# Side-chain changes in a minibinder against a GreA/GreB domain protein

The surface covered by the binder is built mostly from loops, with a few helical residues, and it mixes aromatic and aliphatic side chains with charged groups and exposed backbone. It belongs to a bacterial protein containing a transcription elongation factor GreA/GreB C-terminal domain. The binder is a 71-residue minibinder that meets it with three strands and their adjoining loops.

Target sequence: MSRSFVKDADESVGERLPDIPLSEHPNYVTPHGNAQLRERLVALRERRDALRTATDTLLQQRELAEVERELKWLNARVGSAIEVDLAQQPRDRVAFGAVVTVDSDEGEARYRIVGEDEADVEHGRVSYVSPLAKALLGARVGEEVTWQRPAGDLSVEVVGIDYPSD

Starting binder sequence: SKSKKYDVDVPMFVDDDDDDDDDDDEKKKVKVMIFIRPKGSKKATAFFFDEPLTKKEAEELKKELEEFLNQ

The predicted pose of the binder on its target:
């Protein structure tokens, strides 16, 4: 009953895993996000090196393959990252790096517009290419915008804009 | 002395739906974000352009900004 969920990738693909797709959007990142990507790269290289020293079992070989697949992707992301200087952002308009407070029929919410690799719905970070970020771009406090969602459009009002790098 | 000093990127971001509209895209005006990067740098400054632009206008804006910044 329980065997199929564990072995699919290893049994079907052998030692090579499919590459992780790379985004076609420009890789703009916040200063914090760029630092995080670079920290992830260092940590992942160390894990790869440790696994190469101890690749004695099939389980270790599988883990190494997964790490090397992710490392290929992460090298590409770090290599293409373009860090956005947030010091010059317009304080009265929503742009890259903004922390935006919105109000809607679903209540008040706070989002930060960040790079794709920094997106984290649970912490309110949205990719600059997301429908929400596109809807908010250029808005001023008091402006209403439409967030296009698969479940249906939502009208949101911008009630605050901050660029926290202080 | 005339080498390019800055790269300008004006990605077309739209607050529209999926890109299956076969109407004249040259007439759609969209909000654009402008990224200016010194050549060879992995750091950029991001700006918002005040007026929505068509795709063609955005491409011309990119060209004009590059000429201005690299003179």
């Amino acid at each position: 009953m329980s065997r199929s969920f564990v072995k699919d990738a290893d049994e079907s693909v052998g030692e090579r895993l499919p590459d992780i797709p790379l985004s076609e959007h420009p890789n703009y990142v916040t200063p914090h996000g760029n630092a995080q990507l670079r920290e992830r790269l260092v940590a992942l290289r160390e894990r790869r090196d440790a696994l190469r020293t101890a690749t004695d079992t099939l389980l270790q070989q599988r883990e190494l393959a997964e790490v090397e697949r992710e490392l290929k992707w992460l090298n590409a992301r770090v290599g293409s990252a373009i860090e956005v200087d947030l010091a010059q952002q317009p304080r009265d308009r929503v742009a890259f790096g903004a922390v935006v407070t919105v109000d809607s029929d679903e209540g008040e919410a706070r989002y930060r517009i960040v790079g794709e690799d920094e997106a984290d719905v649970e912490h309110g970070r949205v990719s600059y290419v997301s429908p929400l970020a596109k809807a908010l771009l250029g808005a001023r406090v008091g402006e209403e915008v439409t967030w296009q969602r698969p479940a249906g459009d939502l009208s949101v009002e911008v009630v605050g804009i901050d660029y926290p790098s202080d | 002395s005339k080498s390019k000093k800055y790269d300008v990127d004006v990605p077309m971001f739209v607050d529209d739906d999926d890109d299956d509209d076969d109407d004249d895209d040259e007439k759609k005006k969209v909000k654009v974000m402008i990224f200016i990067r010194p050549k060879g740098s992995k750091k950029a400054t991001a700006f918002f352009f005040d007026e929505p632009l068509t795709k063609k206008e955005a491409e011309e804006l990119k060209k004009e900004l590059e000429e201005f910044l690299n003179q």

All structures here are computed, and the effect of each change is inferred from the predicted interface rather than measured. Every trial alters the running best, initially the starting binder, and is compared with it.

## Trial 1: Asp15 to His and Phe35 to Leu

Changing Asp15 to His and Phe35 to Leu greatly reduces predicted binding. Beforehand, loop residue Asp15 only grazes the target's Lys134, while Phe35, on the second strand, rests against the target's Tyr28 and Val84. The variant has no reliable placement on the target, so its contacts cannot be read. Losing the aromatic ring may matter, but the two changes cannot be separated here.

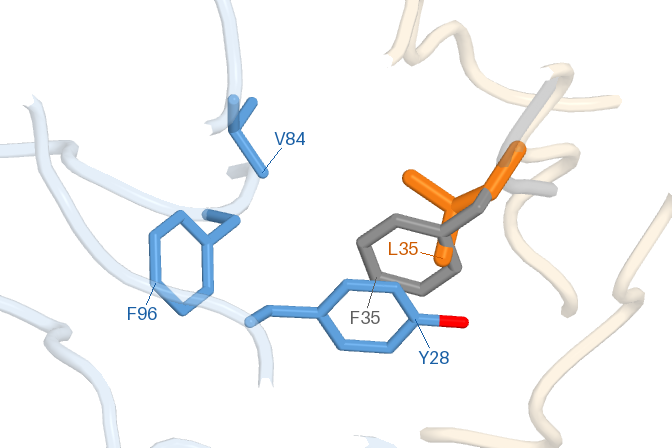
Phe35 to Leu near Tyr28, Val84 and Phe96, with the old side chain gray, the new one orange and target residues blue. These views use one predicted model apiece and draw its polar contacts as dashes; some don't hold up in repeat predictions, and the text doesn't count them.

## Trial 2: Phe48 to Met

With Phe48 changed to Met, the modelled interaction gets stronger. On the third strand, Phe48 lies against the target's Leu137 and Gly138; Met keeps both and also reaches Ala95. A flexible nonpolar chain plausibly follows this surface better than a rigid ring. The binder's Phe49 also gains a backbone hydrogen bond to the target's Arg93, and its Lys42 is no longer close to the like charge of the target's Arg38. Met48 is carried forward.

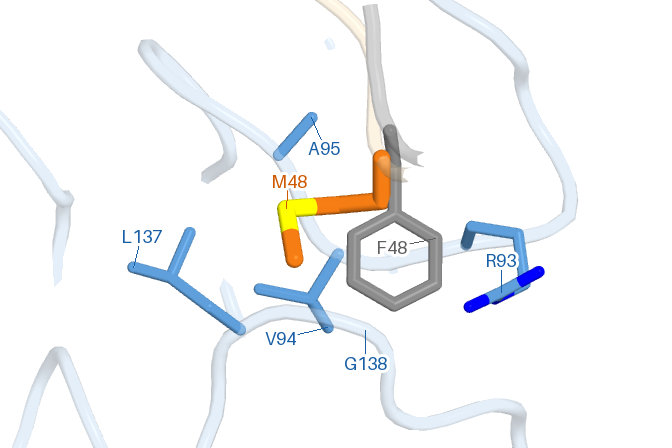
Phe48 to Met beside the target's Arg93, Ala95, Leu137 and Gly138.

## Trial 3: Asp15 to His and Phe35 to Tyr

The combination of Asp15 to His and Phe35 to Tyr ranks far worse, and the model cannot place it with confidence. Tyr preserves the ring that meets the target's Tyr28 and Val84, but adds a hydroxyl that could be costly to bury. His15 removes a negative charge near the target's Lys134 and could equally be responsible.

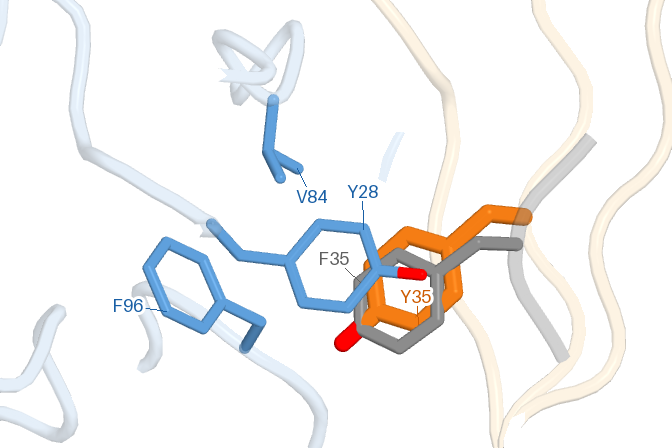
Phe35 to Tyr near the target's Tyr28, Val84 and Phe96.

## Trial 4: Pro11 to Met and Phe35 to Tyr

Pairing Pro11 to Met with Phe35 to Tyr is expected to hurt badly. Pro11, on the first strand, has no persistent contact with the target, and the variant yields no dependable complex. Tyr35 is common to this trial and the previous one, which casts suspicion on the hydroxyl without isolating it.

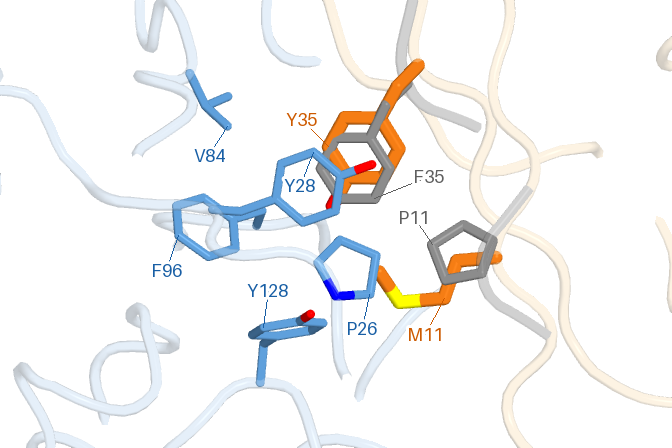
Phe35 to Tyr and Pro11 to Met among the target's Pro26, Tyr28, Val84, Phe96 and Tyr128.

## Trial 5: Asp9 to Ile

A binder with Asp9 changed to Ile is predicted to bind far worse. From the first strand, Asp9 hydrogen bonds to the target's Tyr28, which a hydrocarbon side chain cannot do. No trustworthy binding arrangement remains. Since this change stands alone, it suggests that the polar contact helps locate the strand.

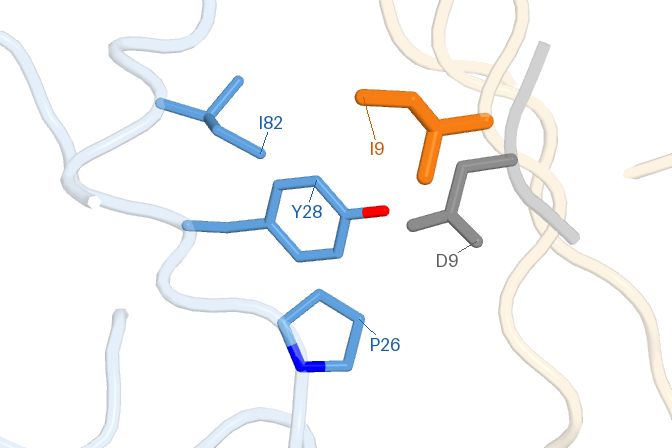
Asp9 to Ile near the target's Pro26, Tyr28 and Ile82.

## Trial 6: Asp15 to Asn and Ala44 to Ser

Predicted binding falls sharply when Asp15 becomes Asn and Ala44 becomes Ser, leaving the binder's position uncertain. Loop residue Ala44 forms backbone-to-backbone hydrogen bonds with the target's Glu83 and Asp85. Ser could in principle keep them, so the old contacts do not explain the loss, and the removal of charge at position 15 may contribute.

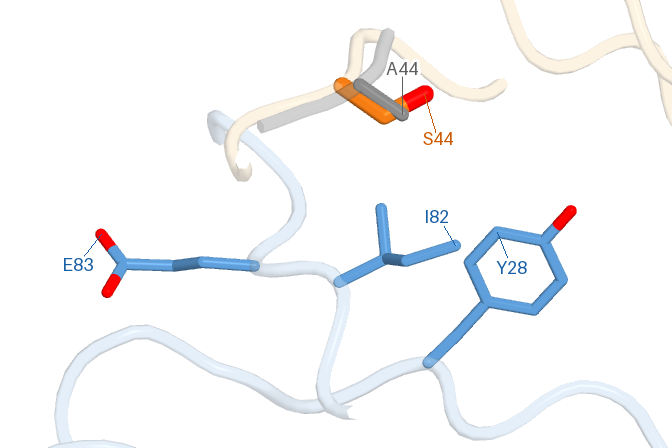
Ala44 to Ser near the target's Tyr28, Ile82 and Glu83.

## Trial 7: Asp15 to Gly and Phe35 to Met

Asp15 to Gly together with Phe35 to Met makes the modelled interaction much weaker, with no convincing docked structure. Met is nonpolar but lacks the flat face that Phe offers the target's Tyr28 and Val84, while Gly may loosen the loop near the target's Lys134. Either could account for the result.

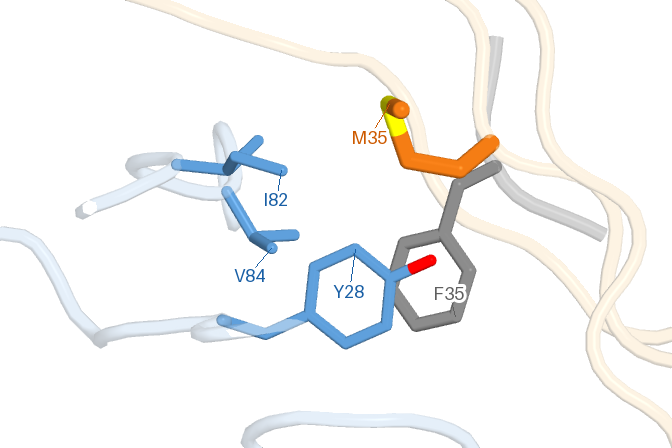
Phe35 to Met near the target's Tyr28, Ile82 and Val84.

## Trial 8: Ala46 to Ser and Phe49 to Trp

Changing Ala46 to Ser and Phe49 to Trp improves predicted binding. On the third strand, Ala46 has a backbone hydrogen bond to the target's Gln89, whereas Ser only brushes Val84, Gln89, Pro90 and Phe96. In the following loop, Trp49 retains the backbone bond to the target's Arg93. These contacts offer no clear reason for the gain, and neither change can be credited alone. Both enter the running best.

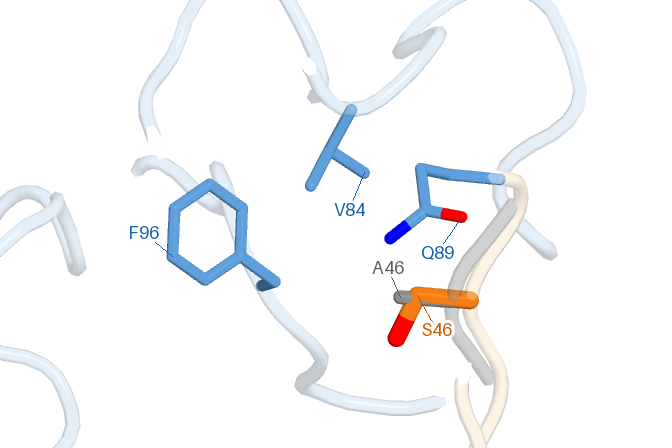
Ala46 to Ser beside the target's Val84, Gln89 and Phe96.

## Trial 9: Phe35 to Val and Ala44 to Arg

The variant with Phe35 to Val and Ala44 to Arg ranks far worse. It binds in a different modelled orientation. Phe35 sits against the target's Tyr28, Val84 and Phe96 in the running best, but Val35 holds no lasting contact. Arg44 gives up the backbone pairing with Glu83 and Asp85; instead it hydrogen bonds to the backbone of the target's Ala135 and Leu137, leans on Ala139 and forms a salt bridge with Glu143. These new contacts apparently do not compensate for the original arrangement.

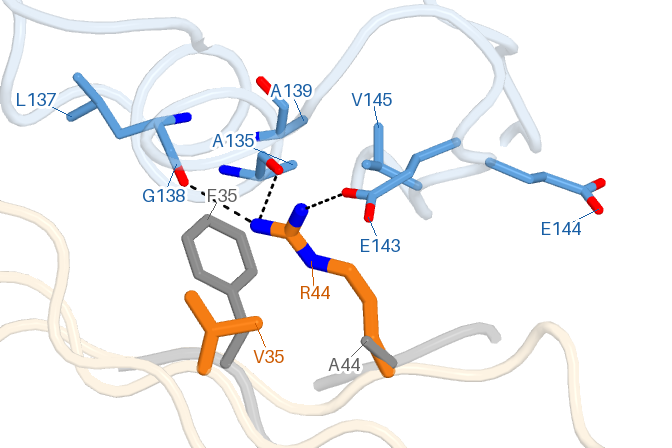
Ala44 to Arg and Phe35 to Val, with the old binder laid onto the new pose, near the target's Ala135, Leu137, Ala139 and Glu143.

## Trial 10: Ser46 to Gly and Met48 to Leu

Replacing Ser46 with Gly and Met48 with Leu is expected to hurt severely, and the complex is no longer confidently modelled. Branched Leu may fit the target's Ala95, Leu137 and Gly138 less well than Met does. Although Ser46 touches the target only lightly, Gly could destabilize the strand that carries both residues.

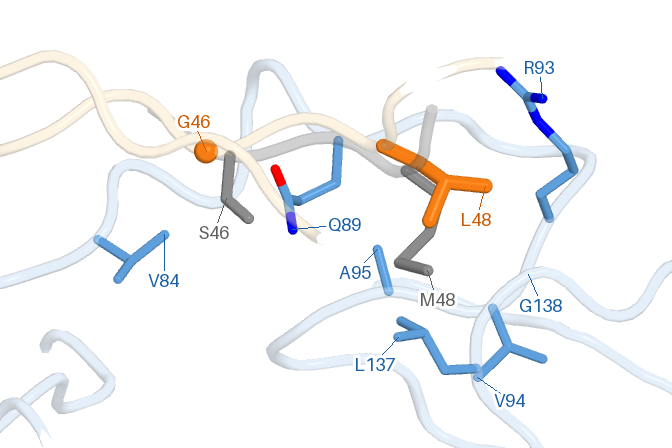
Met48 to Leu and Ser46 to Gly near the target's Val84, Gln89, Ala95, Leu137 and Gly138.

## Trial 11: Pro11 to Ile and Val30 to Gly

With Pro11 changed to Ile and Val30 to Gly, the binder is predicted to bind better. Where Pro has no regular contact, Ile11 nestles against the target's Pro26, Tyr28 and Tyr128, and the binder's Met33 now meets Tyr128 too. Loop position 30 has no consistent contact as Val or Gly. Ile suits both a strand and this nonpolar patch, making it the likelier contributor, although it is not tested alone. Both changes are kept.

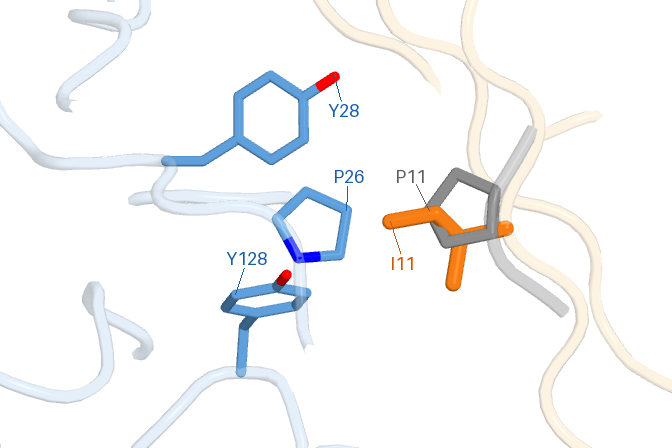
Pro11 to Ile beside the target's Pro26, Tyr28 and Tyr128.

## Trial 12: Ala44 to Ile

Ala44 to Ile, on its own, greatly weakens the modelled interaction. The model finds no secure placement to replace the one in which Ala44 pairs with the backbone of the target's Glu83 and Asp85. Such pairing brings the chains close, and a bulky branched side chain probably obstructs it.

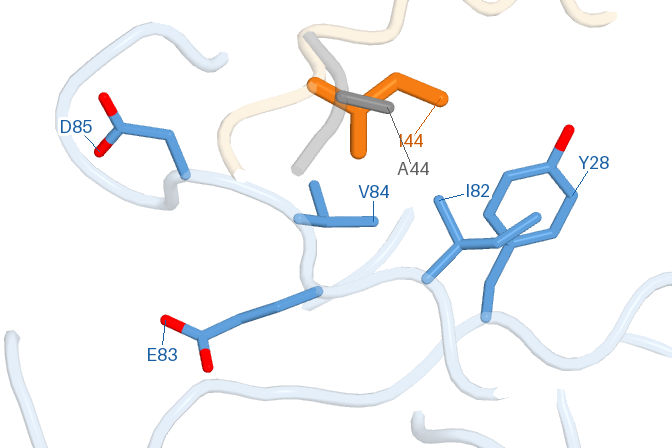
Ala44 to Ile near the target's Tyr28, Ile82, Glu83, Val84 and Asp85.

## Trial 13: Ile11 to Val and Ala44 to Glu

Predicted binding is much reduced by Ile11 to Val with Ala44 to Glu, and no reliable complex emerges. The shorter Val may cover less of the target's Pro26, Tyr28 and Tyr128. Glu44 brings both bulk and negative charge toward the target's acidic Glu83 and Asp85. Their separate effects are unknown.

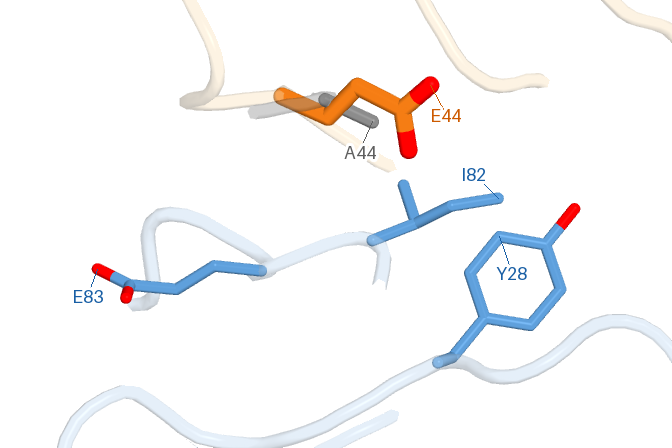
Ala44 to Glu near the target's Tyr28, Ile82 and Glu83.

## Trial 14: Pro52 to Leu

Changing Pro52 to Leu leaves predicted binding essentially unchanged. Neither residue at this loop position engages the target persistently, so the added nonpolar surface presumably has nothing to rest on. The running best keeps Pro.

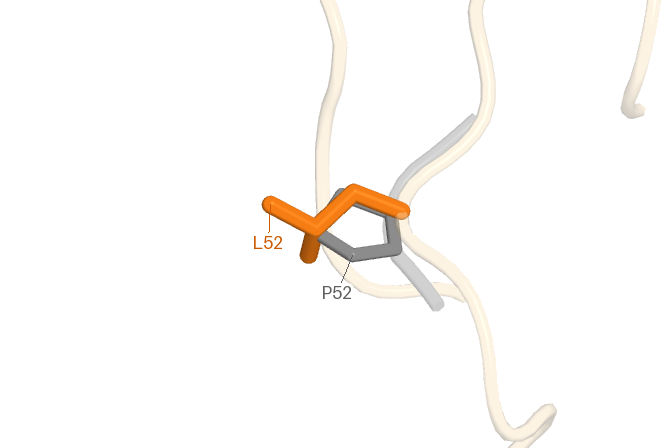
Pro52 to Leu, with no target residue close enough to be drawn.

## Trial 15: Asp15 to Lys and Ala44 to Glu

A design carrying Asp15 to Lys and Ala44 to Glu ranks far worse and cannot be placed reliably. Asp15 by now only skims the target's Gln148, and Lys reverses its charge. Glu44 again threatens the backbone pairing with the target's Glu83 and Asp85, consistent with the other enlargements of Ala44, though Lys15 may share responsibility.

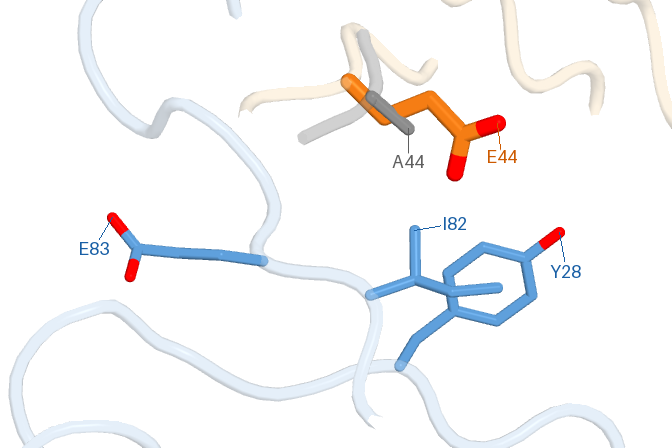
Ala44 to Glu beside the target's Tyr28, Ile82 and Glu83.

## Trial 16: Phe13 to Leu and Thr45 to Ile

Phe13 to Leu with Thr45 to Ile ranks about level with the running best. On the first strand, Leu13 retains Phe's contacts with the target's Lys134 and Leu137 but loses Tyr128, and the binder's Ile11 loses Tyr28. Position 45, on the third strand, just grazes the target's Asp85 either way. The lost packing seems tolerable, unless Ile45 offsets it. Neither change is retained.

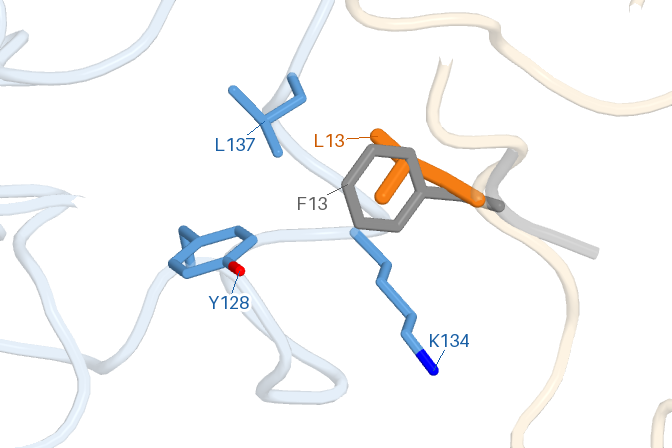
Phe13 to Leu near the target's Tyr128, Lys134 and Leu137.

## Trial 17: Phe35 to Leu

When Phe35 alone becomes Leu, the modelled interaction gets weaker. Leu still meets the target's Tyr28 but no longer reaches Val84 or Phe96. The binder's Ile11 also loses Pro26 and Tyr128, and its Met33 loses Leu137. The ring therefore appears both to span its own patch and to keep the neighbouring packing seated. Phe35 stays.

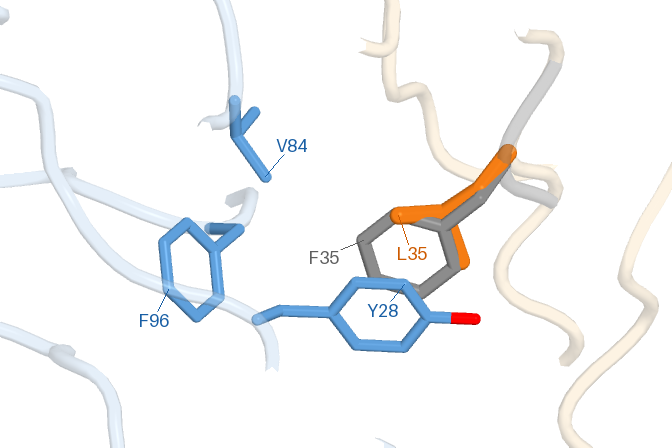
Phe35 to Leu beside the target's Tyr28, Val84 and Phe96.

## The resulting design

The overall best comes from trial 11 and carries Pro11 to Ile, Val30 to Gly, Ala46 to Ser, Phe48 to Met and Phe49 to Trp. It ranks far better than the starting binder, and its interface is predicted with confidence.

Final binder sequence: SKSKKYDVDVIMFVDDDDDDDDDDDEKKKGKVMIFIRPKGSKKATSFMWDEPLTKKEAEELKKELEEFLNQ

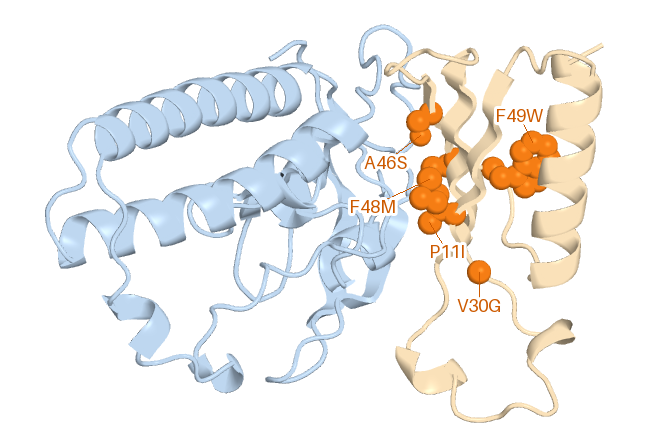
The whole final complex, with the target pale blue, the binder pale orange and side chains that differ from the start as orange spheres.

## What this target wants from a binder

The predictions favor a nonpolar face spread across the binder's strands. Phe suits position 35, against the target's Tyr28, Val84 and Phe96, and flexible Met suits position 48, against Ala95, Leu137 and Gly138. Ile11 covers Pro26, Tyr28 and Tyr128, with Phe13 and Met33 extending the packing to Leu137. Gly30, Ser46 and Trp49 belong to favored pairs, but their individual value is unresolved.

Around this face, the predictions favor a hydrogen-bonding Asp9 facing the target's Tyr28 and a small Ala44 where the backbone pairs with Glu83 and Asp85. The final model also has salt bridges from the binder's Asp16 to Lys134 and from its Asp50 to Arg93, along with backbone-directed bonds from Lys31 and Lys42, although none of these residues is varied.

The changes to avoid, on these predictions, are a nonpolar residue at position 9, added bulk at position 44 and loss of the ring at position 35. Tyr35 and replacements of Asp15 appear only in poorly ranked pairs, so they warrant caution without being individually implicated.